# A nanobody against a DUF2019 protein, swap by swap

The surface this nanobody covers on its target, a DUF2019 domain-containing protein from Hyphomicrobiales, is mostly helical and mixes tryptophans and other nonpolar side chains with aspartates. Nothing here has been measured: all structures and outcomes are computed predictions.

Target sequence: MTKRTRYQDAATSELVALFETITTEQCDASWCWQASRYNRLFGQMVAICDELKSRAGDQRLALLPLLQSENVQVRLMAAIQLLALAPDQARSALESVVASGYMPQVADARGMLRALDEGTYVSQ

Starting nanobody: QVQLQESGGGLVQAGGSLRLSCAASGSIFSINSMGWYRQAPGKEREFVAGIYSNGRTRYADSVKGRFTISRDNAKNTVYLQMNSLKPEDTAVYYCAVEVSIPPNGGYRGQLRKQYWGQGTQVTVSS

Predicted structure:
Amino acid sequence: MTKRTRYQDAATSELVALFETITTEQCDASWCWQASRYNRLFGQMVAICDELKSRAGDQRLALLPLLQSENVQVRLMAAIQLLALAPDQARSALESVVASGYMPQVADARGMLRALDEGTYVSQ
Amino acid sequence: QVQLQESGGGLVQAGGSLRLSCAASGSIFSINSMGWYRQAPGKEREFVAGIYSNGRTRYADSVKGRFTISRDNAKNTVYLQMNSLKPEDTAVYYCAVEVSIPPNGGYRGQLRKQYWGQGTQVTVSS
């Protein structure tokens, strides 16, 4: 409750910058095998994306430039959030994460692509 | 649910070798990595070595060059070959696996969960 109210006061550009910071920290948490930290950062990322989604025009579209991030975790998280809005670009970004060779992001991206192909994922 | 069984610990003289094994069973389809941590009395648990499903390995600086992690994918078993053991290596060694778990509803990415073995004692005497 308090967390969502806090994000409501931020500009879209500020939320995008925070998304990038949080997902960059997730990359470090993965390399350090810090599952609790990774999951906490995941929750913060979701809360930011829920706020962006609630704004007129679904302002998750502001994440599109992050599909070109040099950080594979940033690309992965942005791609997942953009699947419903920009499916071709999002899928291409997931494929780029698979091609990167960086674990565990390769496995996460493969899991998402498989879920999309099998129809077990419903983008929203 | 992943169950882990460690073996191979024991008492060894400094300079000696041991090989630890850890077999994973249960819901093993989504295991991303397997690894070893250790905890000496009065100290926090620390990372030792890990191996990803694609074979990439990582080592703590304190064990590089002395320890080798490997994986038998057919048996879902990870091994830790420990050479040139020092008294400072004395600890309970824990096998750990990490899996990715989808979030509630329409996947927003995957959460992480770690499963741990019960530990095996390694004691290195001078």

Numbering runs sequentially along each chain rather than following an antibody scheme. Every swap is in the binder, and each variant is compared with the working design, meaning the best one so far.

## CDR2 and its neighboring loops

The predicted takeaway for p.Asn54Phe/p.Arg56Gly/p.Gln110Ile is that binding deteriorates sharply. Phe54 extends a contact with target Met103 to Val106, Ala107 and Arg110, and Ile110 stays against target Asp108, but Gly56 gives up target Trp31. Uncovering that tryptophan may outweigh the gains, although the three swaps cannot be judged separately.

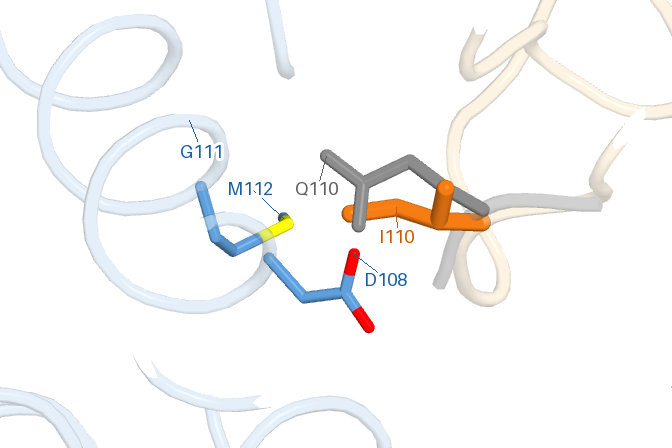
The p.Gln110Ile swap, with the old side chain gray, the new one orange, and target Asp108, Gly111 and Met112 blue. These views use one predicted model apiece and draw its polar contacts as dashes; the text follows the consensus of the predictions, so the two can differ.

With p.Tyr52Phe, the binder's modelled grip tightens. The ring keeps target Met103 and adds Trp31, while binder Asn54 gains a hydrogen bond to the backbone of target Gly101. Shedding the hydroxyl plausibly suits this nonpolar patch. This becomes the working design.

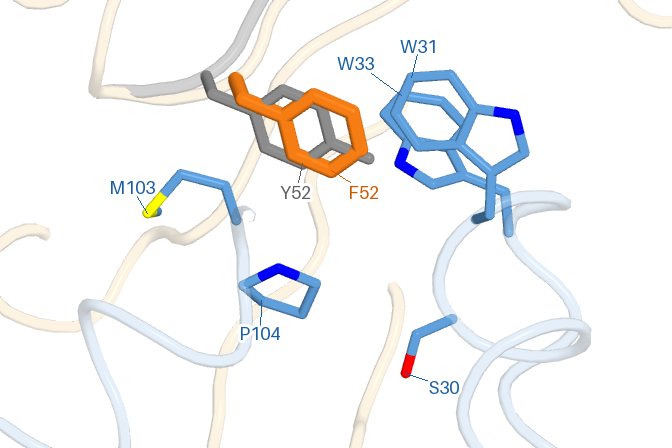
The p.Tyr52Phe swap beside target Trp31, Trp33 and Met103.

Going by the model, p.Ser33Phe/p.Tyr107Phe/p.Arg112Tyr likely diminishes binding a great deal. No reliable binding geometry emerges, so the new contacts are unknown. Bulky rings replace Ser33, which hydrogen-bonds to target Trp33, and Arg112, which pairs with target Asp108, making crowding one possible cause.

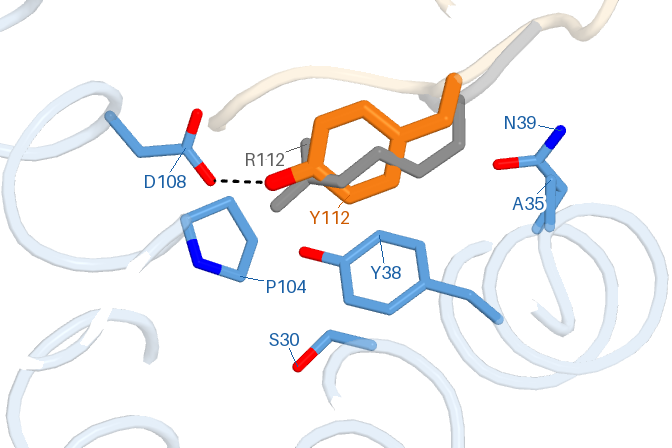
The p.Arg112Tyr swap with target Ala35, Tyr38 and Asp108.

For p.Phe52Asn/p.Tyr107His/p.Arg112Lys, the prediction is that binding deteriorates. Asn52 loses target Trp31 and Met103, and His107 leaves target Met112 and Ala115, only grazing Tyr121. Lys112 preserves the salt bridge but misses target Pro104. All three shed nonpolar contact, which probably contributes.

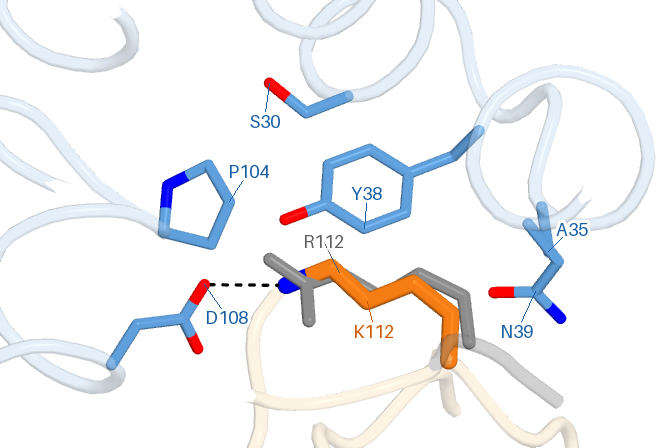
The p.Arg112Lys swap with target Tyr38, Pro104 and Asp108.

## CDR3 along the helices

Introducing p.Gly109Ile loosens the predicted grip. Glycine sits lightly by target Phe42, Met77 and Ile80, whereas isoleucine lies against target Met112 and Tyr121. Binder Tyr107 finds new partners, and binder Asn54 and Gln114 lose hydrogen bonds, suggesting that the interface must shift to fit a branched side chain.

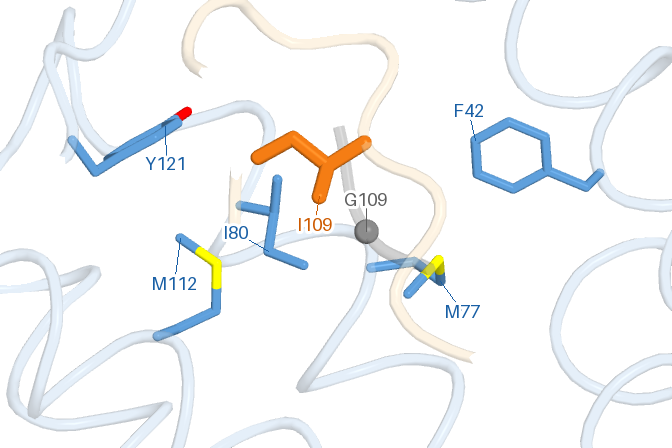
The p.Gly109Ile swap among target Phe42, Ile80, Met112 and Tyr121.

According to the model, p.Arg112Glu likely weakens binding severely, and the binder can no longer be placed with confidence. Arg112 rests on target Ala35, Tyr38 and Pro104 and forms a salt bridge with Asp108. Glutamate would bring a negative charge beside that aspartate, so repulsion is a reasonable inference.

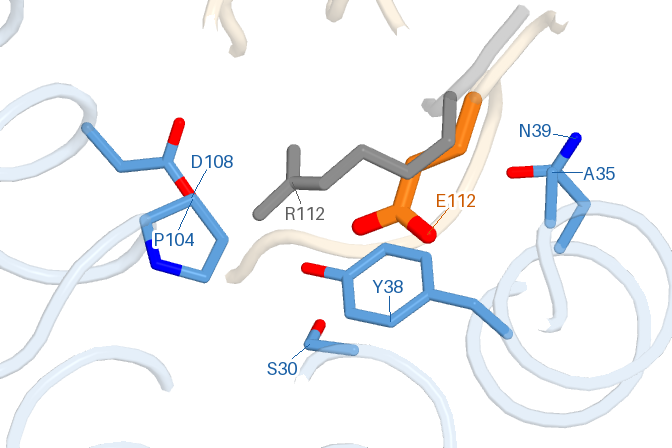
The p.Arg112Glu variant overlaid on the earlier design's pose, near target Tyr38, Pro104 and Asp108.

The computed upshot of p.Ser33Lys/p.Arg58Lys/p.Gln110Leu is poorer binding. Lys33 still meets target Trp33, and Leu110 adds target Met112, but Lys58 lacks the arginine's packing and hydrogen bond at target Trp31. That loss may matter, although contacts elsewhere slip too.

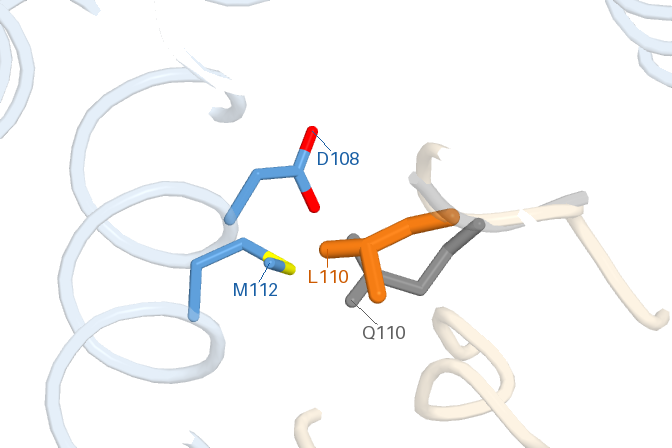
The p.Gln110Leu swap next to target Asp108 and Met112.

When the binder takes p.Arg108Phe, its modelled hold slackens. Arginine lies along target Val46 and pairs with Asp50, while phenylalanine sits on target Gly111 and Met112. The new packing apparently cannot repay the lost charge pair.

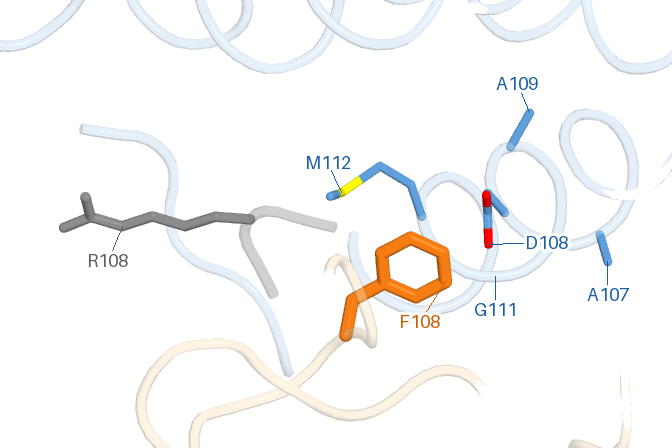
The p.Arg108Phe swap, with the old binder overlaid on the new pose, by target Gly111 and Met112.

The model suggests that p.Leu111Asn diminishes binding. Leucine nestles against target Asn39 and Phe42; asparagine keeps the latter contact and hydrogen-bonds to the former through its own backbone. A polar amide is probably a poorer partner for the aromatic ring.

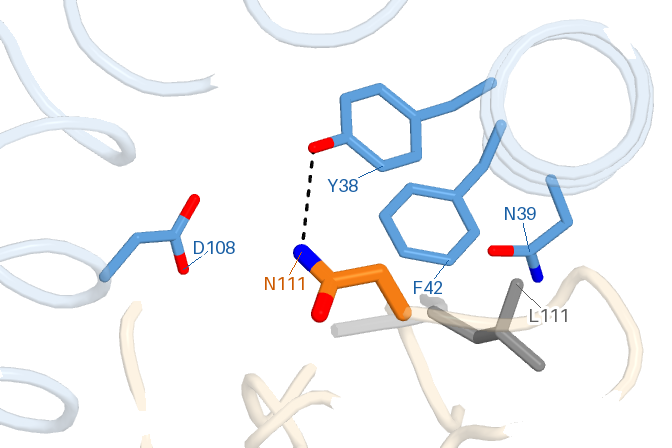
The p.Leu111Asn swap beside target Asn39 and Phe42.

The short answer for p.Tyr107Phe is that predicted binding holds steady. Phenylalanine still contacts target Tyr121 but loses the backbone hydrogen bond to it, along with target Met112 and Ala115. Those contacts and the hydroxyl seem dispensable here, but with no gain, the working design keeps tyrosine.

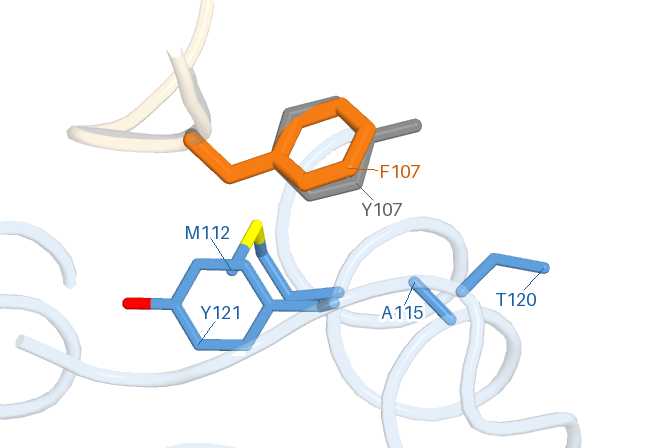
The p.Tyr107Phe swap with target Met112, Ala115 and Tyr121.

Altered by p.Arg58Asn/p.Arg108Ser/p.Leu111Tyr, the binder is expected to grip far more loosely. Asn58 retains target Trp31, and Tyr111 retains target Asn39 and Phe42, but Ser108 trades target Val46 and Asp50 for Tyr121. The missing salt bridge is again a suspect, though the other swaps may share the blame.

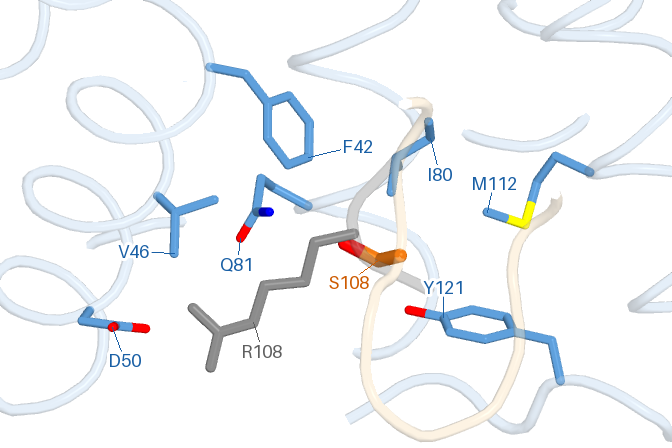
The p.Arg108Ser swap with target Val46, Asp50 and Tyr121.

On the model's evidence, p.Arg58Val/p.Ser100Tyr/p.Arg112Ser likely cuts binding drastically, leaving no trustworthy complex to inspect. The original side chains bond to the target's Trp31 backbone (from Arg58) and to its Asp108 (from Ser100 and Arg112). Disturbing both sites at once may be too much.

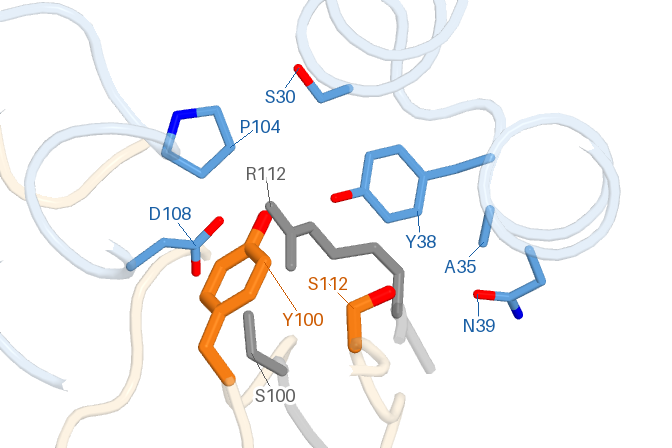
The p.Arg112Ser and p.Ser100Tyr swaps near target Tyr38, Pro104 and Asp108.

## Around the target's Trp33 and Asp108

For p.Ser33Ile, the computed takeaway is little change in binding. Isoleucine keeps the packing against target Trp33 without serine's hydrogen bond. Binder Glu98 now bonds to that tryptophan, perhaps compensating. The swap is not kept.

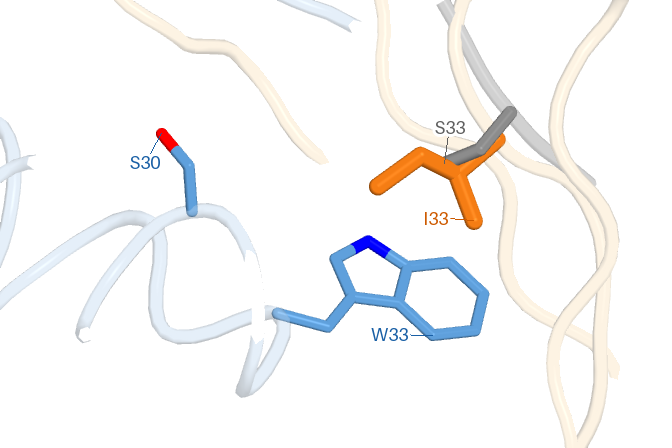
The p.Ser33Ile swap beside target Ser30 and Trp33.

Giving the binder p.Arg112Leu tightens its predicted grip. Leucine forfeits the salt bridge but keeps target Ala35, Tyr38 and Pro104, adds Ser30, and preserves its backbone bond to target Asn39. Binder Tyr107 now hydrogen-bonds to target Asp108. Nonpolar fit thus appears to matter more here than positive charge. Leu112 joins Phe52 in the working design.

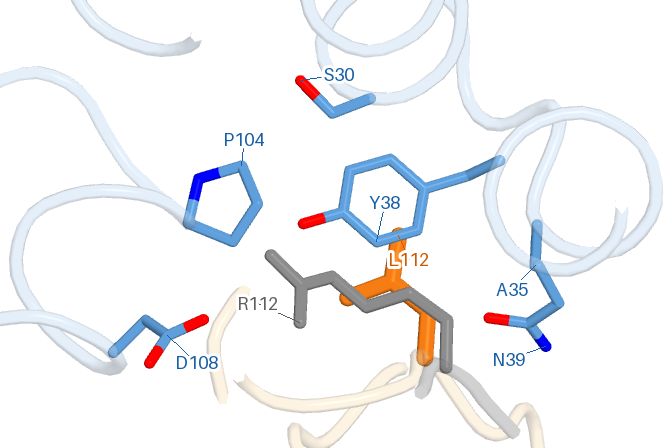
The p.Arg112Leu swap among target Ser30, Ala35, Tyr38 and Pro104.

From what the model says, p.Thr57Ala likely has little effect on binding. Neither side chain makes lasting contact with the target, which fits that result. The working design is unchanged.

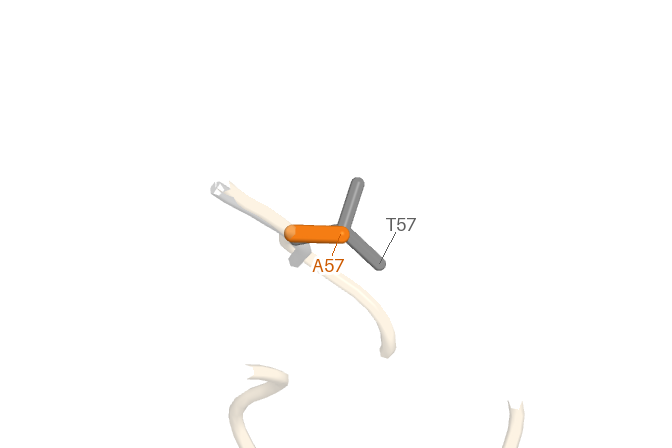
The p.Thr57Ala swap, with no target residue near enough to draw.

The predicted verdict on p.Ser33Gly/p.Thr57Ala/p.Gln110Ser is that binding improves. Ser110 keeps glutamine's backbone hydrogen bond to target Asp108 and adds one from its side chain, while binder Tyr107 releases that aspartate. Gly33 and Ala57 merely brush the target's tryptophans, and binder Arg58 regains its packing on target Trp31. A short hydroxyl donor suits a carboxylate, but no variant isolates its contribution. All three swaps are carried forward.

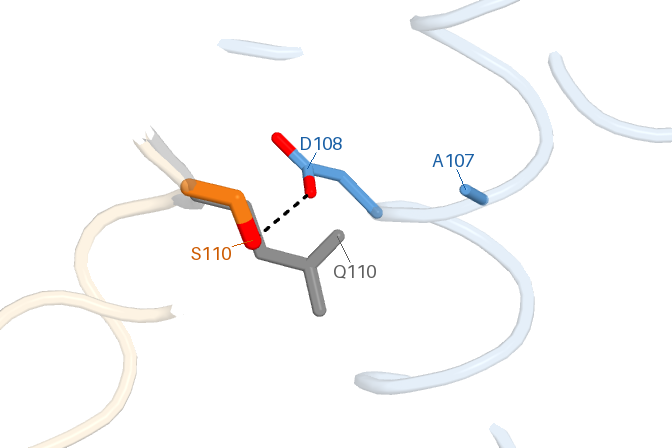
The p.Gln110Ser swap next to target Ala107 and Asp108.

With p.Ile51Phe in place, the modelled grip loosens greatly. Both side chains only skim target Trp33, so direct contacts do not explain it. Nearby, binder Phe47 loses target Trp33, binder Tyr37 trades its hydrogen bond there for packing, and binder Phe52 loses target Trp31. The larger ring may be displacing CDR2 and the adjacent framework.

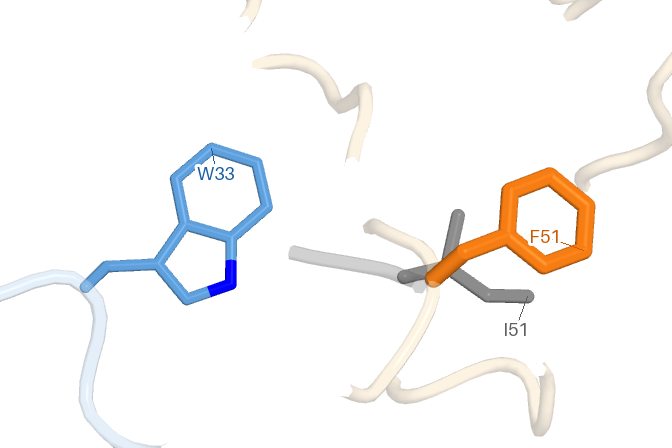
The p.Ile51Phe swap with target Trp33.

## The interface as a whole

The best design carries p.Ser33Gly/p.Tyr52Phe/p.Thr57Ala/p.Gln110Ser/p.Arg112Leu. It is predicted to bind far better than the starting nanobody, with a confidently modelled interface.

Final nanobody: QVQLQESGGGLVQAGGSLRLSCAASGSIFSINGMGWYRQAPGKEREFVAGIFSNGRARYADSVKGRFTISRDNAKNTVYLQMNSLKPEDTAVYYCAVEVSIPPNGGYRGSLLKQYWGQGTQVTVSS

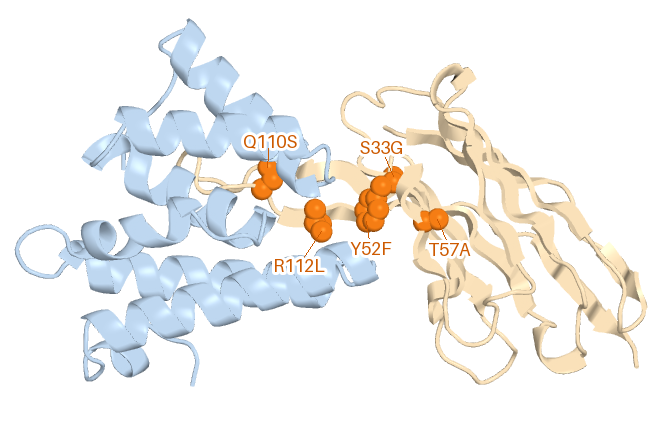
The final complex, with the target pale blue, the binder pale orange and the changed side chains as orange spheres.

The predictions favor a binder that covers the target's Trp31, Trp33 and Met103, using a nonpolar ring at position 52 supported by binder Arg56, Arg58 and framework residues Tyr37 and Phe47. In CDR3, they favor arginine at 108 to pair with target Asp50, glycine at 109, leucine at 111 against target Phe42, and leucine at 112 against target Ala35, Tyr38 and Pro104. Serines at 100 and 110 are retained, the latter hydrogen-bonding to target Asp108, though its benefit is seen only alongside other swaps.

There is some latitude at binder positions 33 and 57, and for losing the hydroxyl at 107. The predictions argue against an acid at 112, a polar amide at 111, removing the positive charge at 108, and extra bulk at 51 or 109, where side chains that hardly meet the target can still unsettle contacts around them.